Mutating a minibinder against a Clostridium DUF4829 domain-containing protein

Target, the DUF4829 domain-containing protein from Clostridium: MKSAFRYAPVIFITTTLLRLNTVYDGSFRMNSTNNVVLGYQNKQPVINEANFQQTKAQVEFFKQALDQLGATTPEQVVTLWVKAEETRNGVFHYAVACNELKKKIIEEWGNPQKSFWIIGTSSPWLDRYEIVSKKKLNDLSYEIKIKYFWTTSAGQSEPTENTLVIIKYKDIWCVKEVK

Starting binder: SDSRERRRQLRYYIRLIARLIDSGDFLDAIFAFNDADQILFQSEDDEDQEEFLRELPRLQERFLERIAESRR

Co-folded model of the target and the binder:
């Protein structure tokens, strides 16, 4: 619950997430939940020229750091994938995506300087997750089903699920497909 | 008091990030950077942010240097 509080309001999620989920779910299944930032938008940054450059630099730093670090185990892939939901930061999805999925993310979400890859700005937010199944397809691939438990200020929302197909390429694991 | 608490939190993250970088806990360092960003976006007072924004580029540069060193 604590990490999810950063992006809590229900009304803004309905408007923003439905539009983003429609586009994003077409490719990935966006399982799919204070402060301030925040006026009415709650957690969205107020964008001006100085703020824009700082936000752009932060997104580029996360992208560079995660590209260099890489996920060396299937478990790290899941941790990073879910971290995007915990923090509403799409750079974590991008970083662990395999190259073809990265291209789809760019096509769906556009230029990161424009959207900052925020996957939603209000509730629901992620309370916890469970790995429902982990199926080894071969020595270089897994299929991992994840169940997500969401919460809002009004209580728990319906759980959602997706399945990650992850593969190993040159000693790095990445998400090839989200089902 | 909310301003003082945010400044205290950002100072905590400066120290935590530095320690995680130095110990080579790079994934946890990335998560700490992200958590600090959430607090930073919560702050409306430039004084609350000032120390963190001054230290942030230095921590980021150190992080990238440490990753590069660890890959050798």
């Amino acid at each position: 619950m604590k990490s999810a509080f950063r992006y809590a309001p229900v009304i803004f999620i309905t408007t923003t997430l439905l539009r983003l989920n429609t586009v994003y779910d077409g490719s990935f299944r966006m399982n799919s939940t204070n402060n301030v930032v925040l006026g009415y938008q709650n957690k969205q940054p107020v964008i001006n020229e100085a703020n824009f450059q700082q936000t752009k630099a932060q997104v580029e730093f996360f992208k560079q750091a995660l590209d260099q670090l890489g996920a060396t185990t299937p478990e790290q892939v899941v941790t990073l994938w879910v971290k995007a939901e915990e923090t509403r930061n799409g750079v974590f999805h991008y970083a662990v995506a395999c190259n073809e999925l990265k291209k789809k993310i760019i096509e769906e979400w556009g230029n990161p300087q424009k959207s900052f890859w925020i996957i939603g700005t209000s509730s629901p937010w992620l309370d916890r997750y469970e790995i429902v199944s982990k199926k080894k397809l071969n020595d270089l691939s897994y299929e991992i089903k994840i169940k997500y438990f969401w919460t809002t200020s009004a209580g728990q929302s319906e759980p959602t699920e997706n399945t990650l197909v992850i593969i190993k390429y040159k000693d790095i694991w990445c998400v090839k497909e989200v089902k | 008091s909310d301003s003082r608490e945010r400044r205290r939190q950002l100072r905590y993250y400066i120290r935590l990030i530095a320690r995680l970088i130095d110990s080579g806990d790079f994934l946890d360092a990335i998560f700490a950077f992200n958590d600090a960003d959430q607090i930073l976006f919560q702050s409306e007072d430039d004084e609350d942010q000032e120390e963190f924004l001054r230290e942030l580029p230095r921590l980021q540069e150190r992080f990238l240097e440490r990753i590069a060193e660890s890959r050798r």

Nothing here was measured in an assay: all structures and effects on binding are a model's predictions.

Step 1. The binder mutation L64F was predicted to be helpful. In helix 3, leucine had rested against target F61, Q64 and A65. Phenylalanine kept those partners and reached target Q68, which binder I67 let go as the pose shifted. The broader ring probably covered this stretch of target helix better. This variant became the current lead.

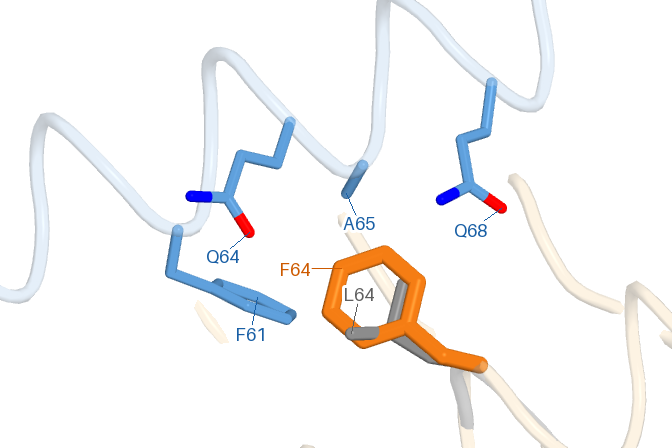
L64F by target F61, Q64, A65 and Q68, with the old binder laid onto the new pose (old side chain gray, new orange, target residues blue). Each close-up shows one of several predicted models, with close polar atoms joined by dashes; the description keeps to bonds found in a majority of the models.

Step 2. With Q9F/I30F/I39R, predicted affinity was far lower than the current lead's. Binder I30, in helix 2, had nestled among target F62, A65, L66 and F92, while binder Q9 and I39 had met target Y24. The variant could not be placed reliably. A ring at position 30 may have overfilled its hydrophobic site, but the other mutations could share the blame.

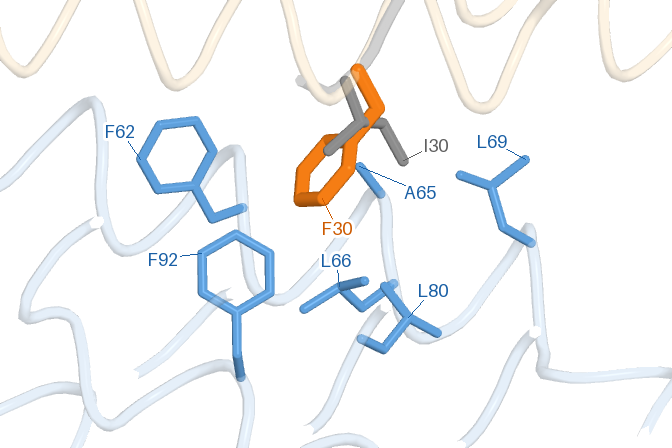
I30F among target F62, A65, L66 and F92.

Step 3. L27V, in helix 2, was predicted to be very harmful. Leucine had spanned target L69 and L80, whereas valine reached only L69. The binder shifted, and its R71 formed a hydrogen bond to the backbone of target L69. Valine is also hydrophobic, so its shorter reach or weaker preference for helices was the likelier problem.

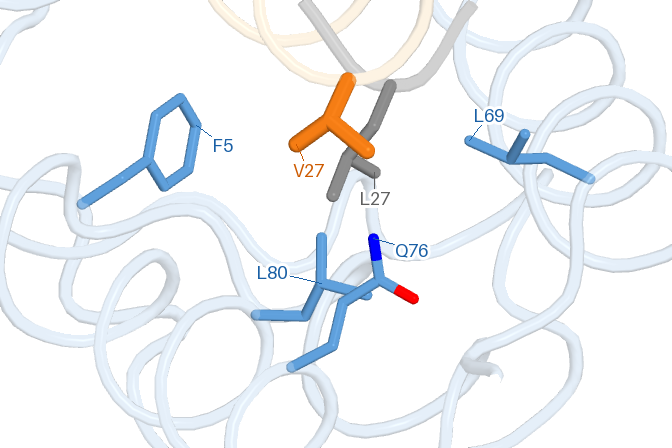
L27V near target L69, Q76 and L80.

Step 4. N34A/Q42L/Q49K left predicted affinity about the same and was not kept. In helix 2, alanine retained N34's contacts with target F62 and F92 but gave up its hydrogen bonds to target T87 and N89. Binder F31 also lost target F92. Loop position 42 still had no stable partner, and binder K49 only grazed target N51.

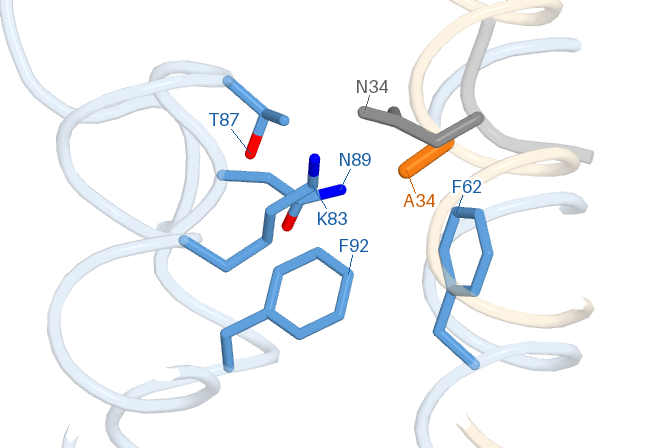
N34A beside target F62, T87, N89 and F92.

Step 5. Predicted affinity fell sharply with I30W. Isoleucine had fitted against target F62, A65, L66 and F92, but tryptophan yielded no trustworthy complex. As a lone mutation, this supported the suspicion from step 2 that the site had little room for an aromatic side chain.

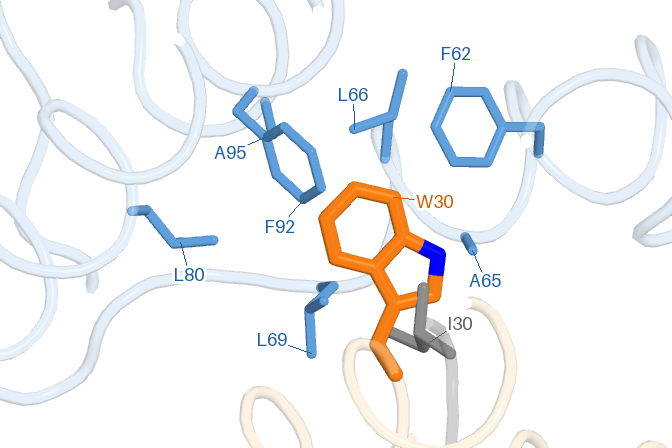
I30W among target F62, A65, L66 and F92.

Step 6. F26M/D37N/R71P was predicted to be harmless but no improvement, so the current lead stayed. In helix 2, methionine took over F26's contact with target L69, and N37 remained against target Q58 without the aspartate's hydrogen bond. Near the end of helix 3, proline removed R71's hydrogen bond to the backbone of target Q68. Such bonds may add little when water can satisfy the same groups.

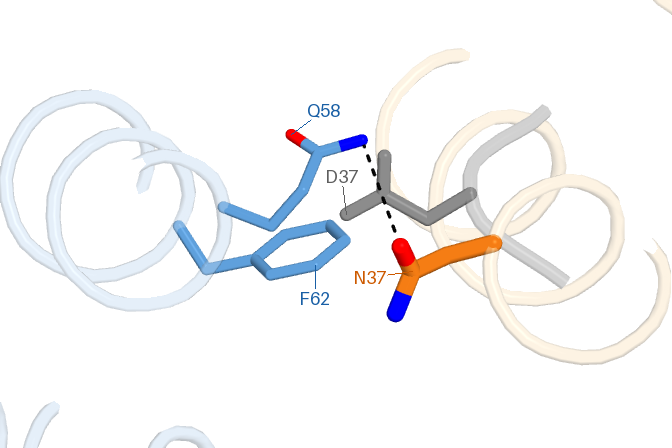
D37N next to target Q58 and F62.

Step 7. Q38R/I39M/Q60K lowered predicted affinity. In helix 2, R38 brushed target R88 as well as the T87 that glutamine had skimmed, while M39 lost isoleucine's contact with target Y24. In helix 3, K60 preserved both the hydrogen bond to target Q58 and the contact with target F61. Binder F41 gained target N51. The lost hydrophobic contact or the added positive charge might have been responsible, but neither was tested alone.

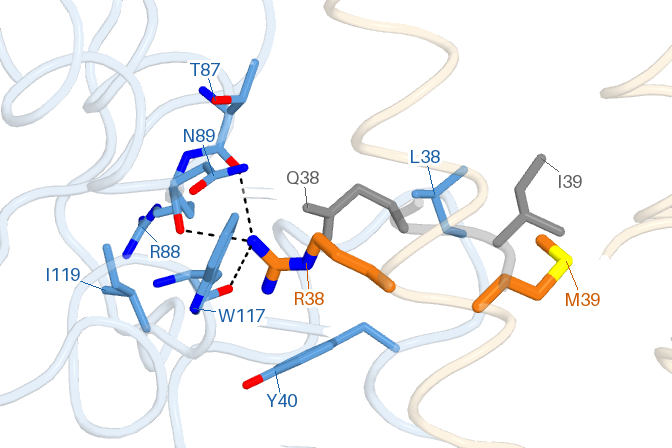
Q38R and I39M with target residues including Y40, T87, R88 and N89.

Step 8. F33M made no appreciable difference to predicted affinity and was set aside. Like the phenylalanine, this helix 2 methionine lay against target F61 and F62, and the shifted pose brought binder I67 onto target L69. A flexible hydrophobic chain could apparently stand in for the ring.

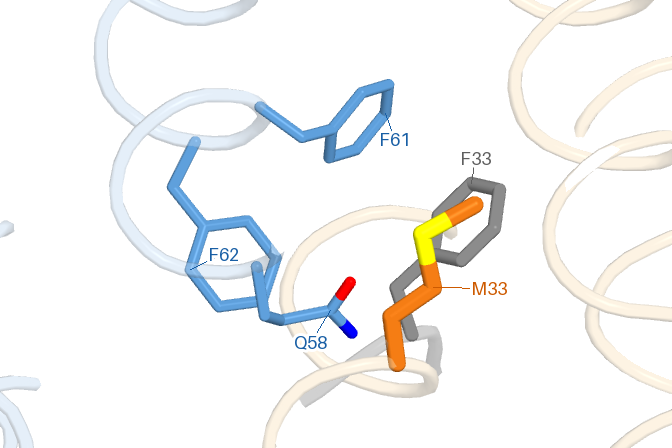
F33M beside target Q58, F61 and F62.

Step 9. N34S was predicted to be harmless, with no gain to carry forward. Serine kept target F62 but lost target F92 and the hydrogen bonds to T87 and N89. Meanwhile, binder Q38 settled against target T87 and binder F31 left target F92. As in step 4, the asparagine's hydrogen bonds appeared dispensable.

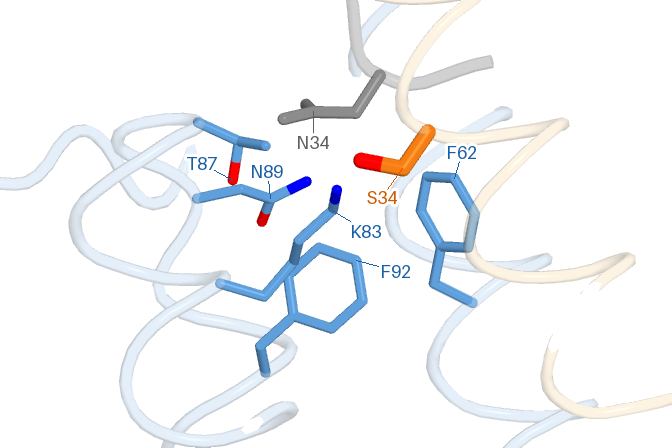
N34S near target F62, T87, N89 and F92.

Step 10. For D35Y, in helix 2, predicted affinity was much lower. Aspartate had only brushed target K83. Tyrosine leaned on target T87, whose backbone gained a hydrogen bond with binder Q38 as the pose moved. These added contacts did not explain the decline, although removing a negative charge near the lysine may have mattered.

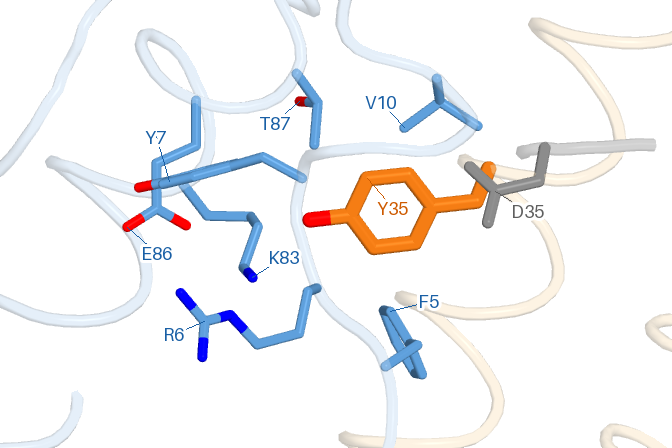
D35Y with target K83, E86 and T87.

Step 11. Q42A left predicted affinity essentially unchanged, and the current lead stood. Neither side chain at this loop position engaged the target consistently. Along with the leucine in step 4, this suggested a tolerant position.

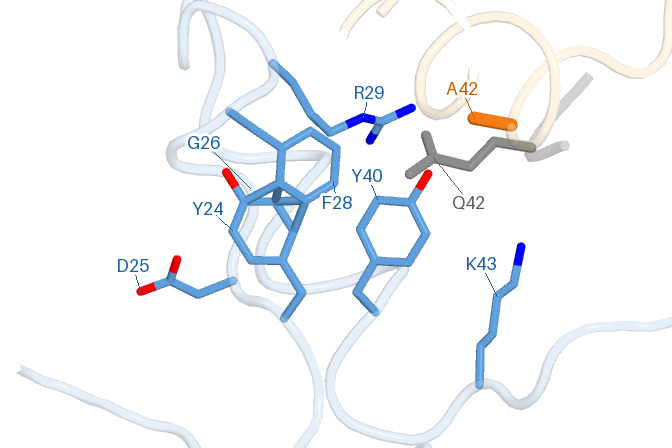
Q42A with target residues including Y24, D25, F28 and R29.

Step 12. F52L, in helix 3, was predicted to be harmful. Neither residue had a lasting contact with the target, yet the pose changed and binder Q60 lost its hydrogen bond to target Q58. The effect was presumably indirect, perhaps arising from how the binder's own helices fitted together.

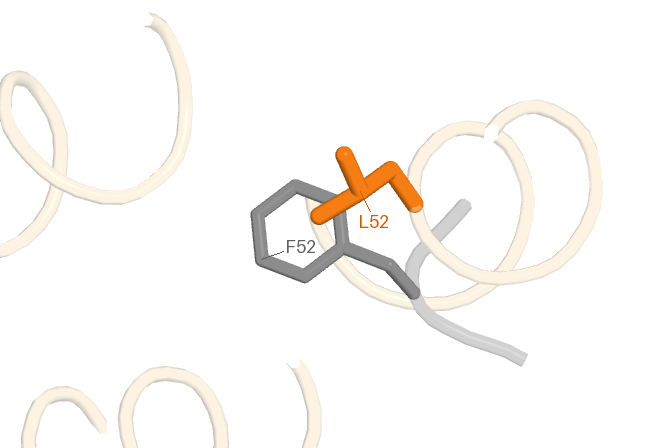
F52L, with no target residue close enough to draw.

Step 13. D35E/F64W/R71L brought a steep drop in predicted affinity. In the current lead, D35 had lain near target K83, F64 had covered target F61, Q64, A65 and Q68, and R71 had bonded to the backbone of target Q68. No dependable arrangement emerged for the variant. Tryptophan may have been too bulky, but its effect could not be separated from the others.

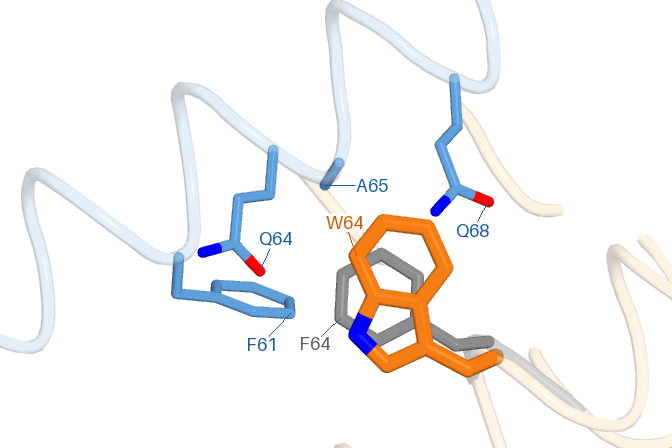
F64W, laid onto the earlier design's pose, by target F61, Q64, A65 and Q68.

Step 14. F64D was predicted to be severely harmful, and the model could no longer position the binder with confidence. A short, charged side chain probably could not replace the ring against target F61 and A65, where shedding its water would be costly.

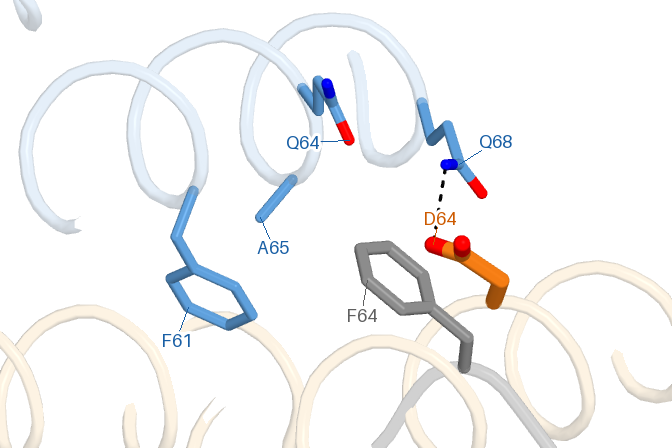
F64D by target F61, Q64, A65 and Q68.

Step 15. Predicted affinity was lower with F33L/A36G/F63L. Binder L33 still met target F61 and F62, but L63, in helix 3, held F61 while losing target A65. Position 36 had no regular target partner before or after. New contacts from binder Q38 and I67 evidently did not compensate. Reduced coverage at position 63 and a glycine loosening helix 2 were both plausible causes.

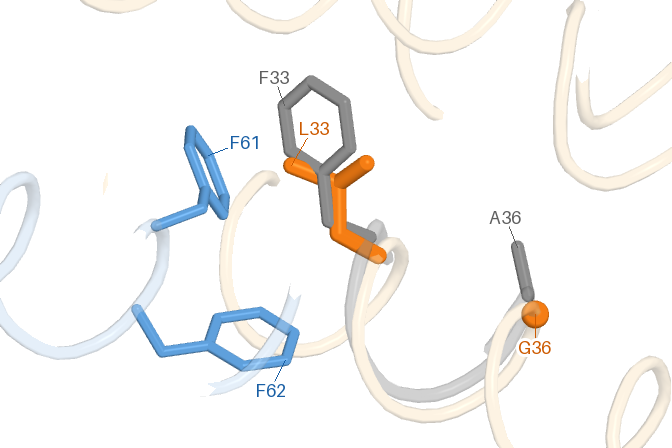
F33L and A36G near target F61 and F62.

Step 16. Predicted affinity was higher with F31L/F33M/S43N, which joined L64F in the current lead. In helix 2, F31 had touched target T79, L80, K83 and F92, while leucine kept only K83. Binder M33 retained target F61 and F62, and loop position 43 remained without a stable partner. In the shifted pose, binder Q38 met target T87, and binder F41 traded target T55 for N51 and a backbone-to-backbone hydrogen bond with target V46. The smaller residue at 31 may have let the binder settle differently, but only F33M had been tried alone, to neutral effect, so the credit belonged to the combination.

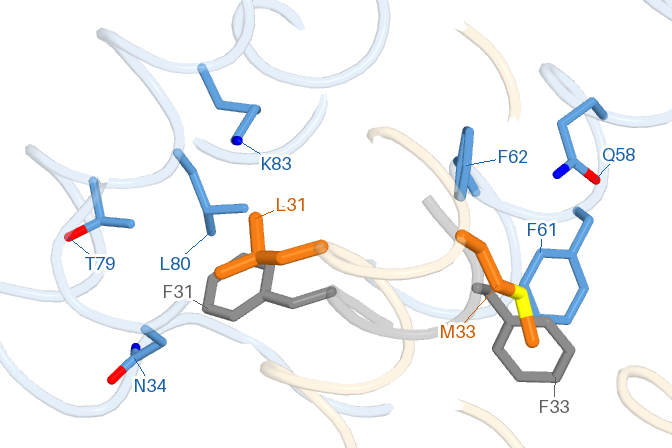
F31L and F33M with target F61, F62, T79, L80 and K83.

Step 17. Y13M/L40Y/F64V was predicted to be harmful and was not kept. In helix 1, M13 gained a contact with target Y24. Loop residue 40, which had skimmed target P45, now formed a hydrogen bond to target N51 and lay against target Q54, which binder F41 lost. Valine at 64, however, only grazed target F61 and gave up Q64, A65 and Q68. Losing the ring plausibly outweighed the gains, though this was not isolated.

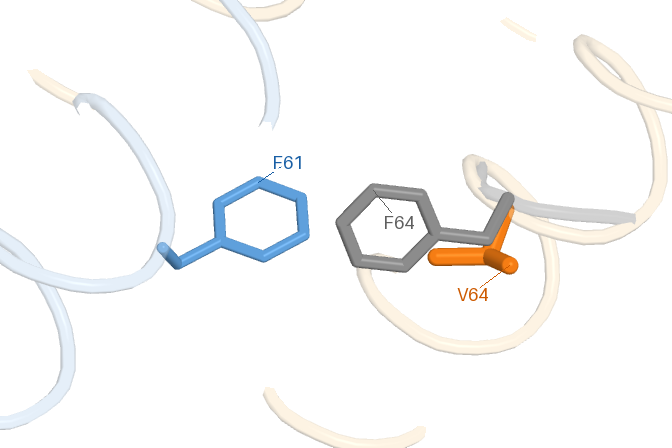
F64V near target F61, with the old binder laid onto the new pose.

The best design overall came from step 16 and carried F31L/F33M/S43N/L64F. Its predicted affinity was far higher than the starting binder's, and its interface was modelled with confidence.

Final binder: SDSRERRRQLRYYIRLIARLIDSGDFLDAILAMNDADQILFQNEDDEDQEEFLRELPRLQERFFERIAESRR

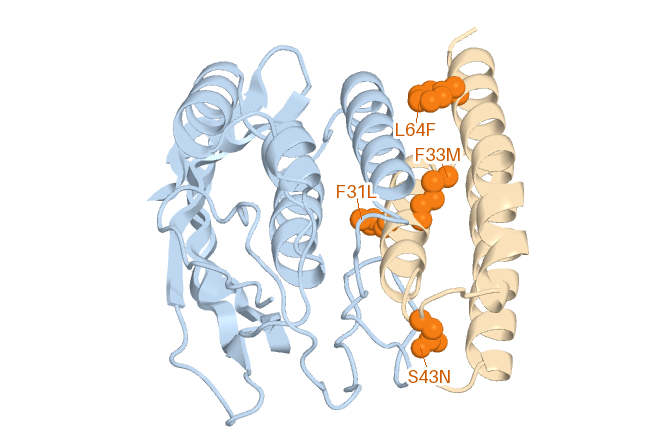
The final complex, with the target pale blue, the binder pale orange and side chains that differ from the start as orange spheres.

The predictions favored a hydrophobic face on binder helices 2 and 3, laid against target F61, F62, A65, L66, L69, L80 and F92. Size appeared to matter as much as hydrophobicity. The clearest preferences on the binder were leucine over valine at 27, isoleucine over a bulky aromatic at 30, and phenylalanine over leucine or aspartate at 64. Position 33 accepted phenylalanine or methionine. Leucine at 31 and phenylalanine at 63 were supported only by combined mutations.

Around that face, the predictions favored keeping binder D35, which formed a salt bridge with target K83 in the final complex, and binder F52, despite its lack of a lasting target contact. The backbone bond from binder F41 to target V46 accompanied a gain, whereas the hydrogen bonds of binder N34, D37 and R71 seemed expendable. The changes to avoid, by these predictions, were shortening 27, enlarging 30, putting tyrosine at 35, shrinking 52, and placing a small or acidic residue at 64.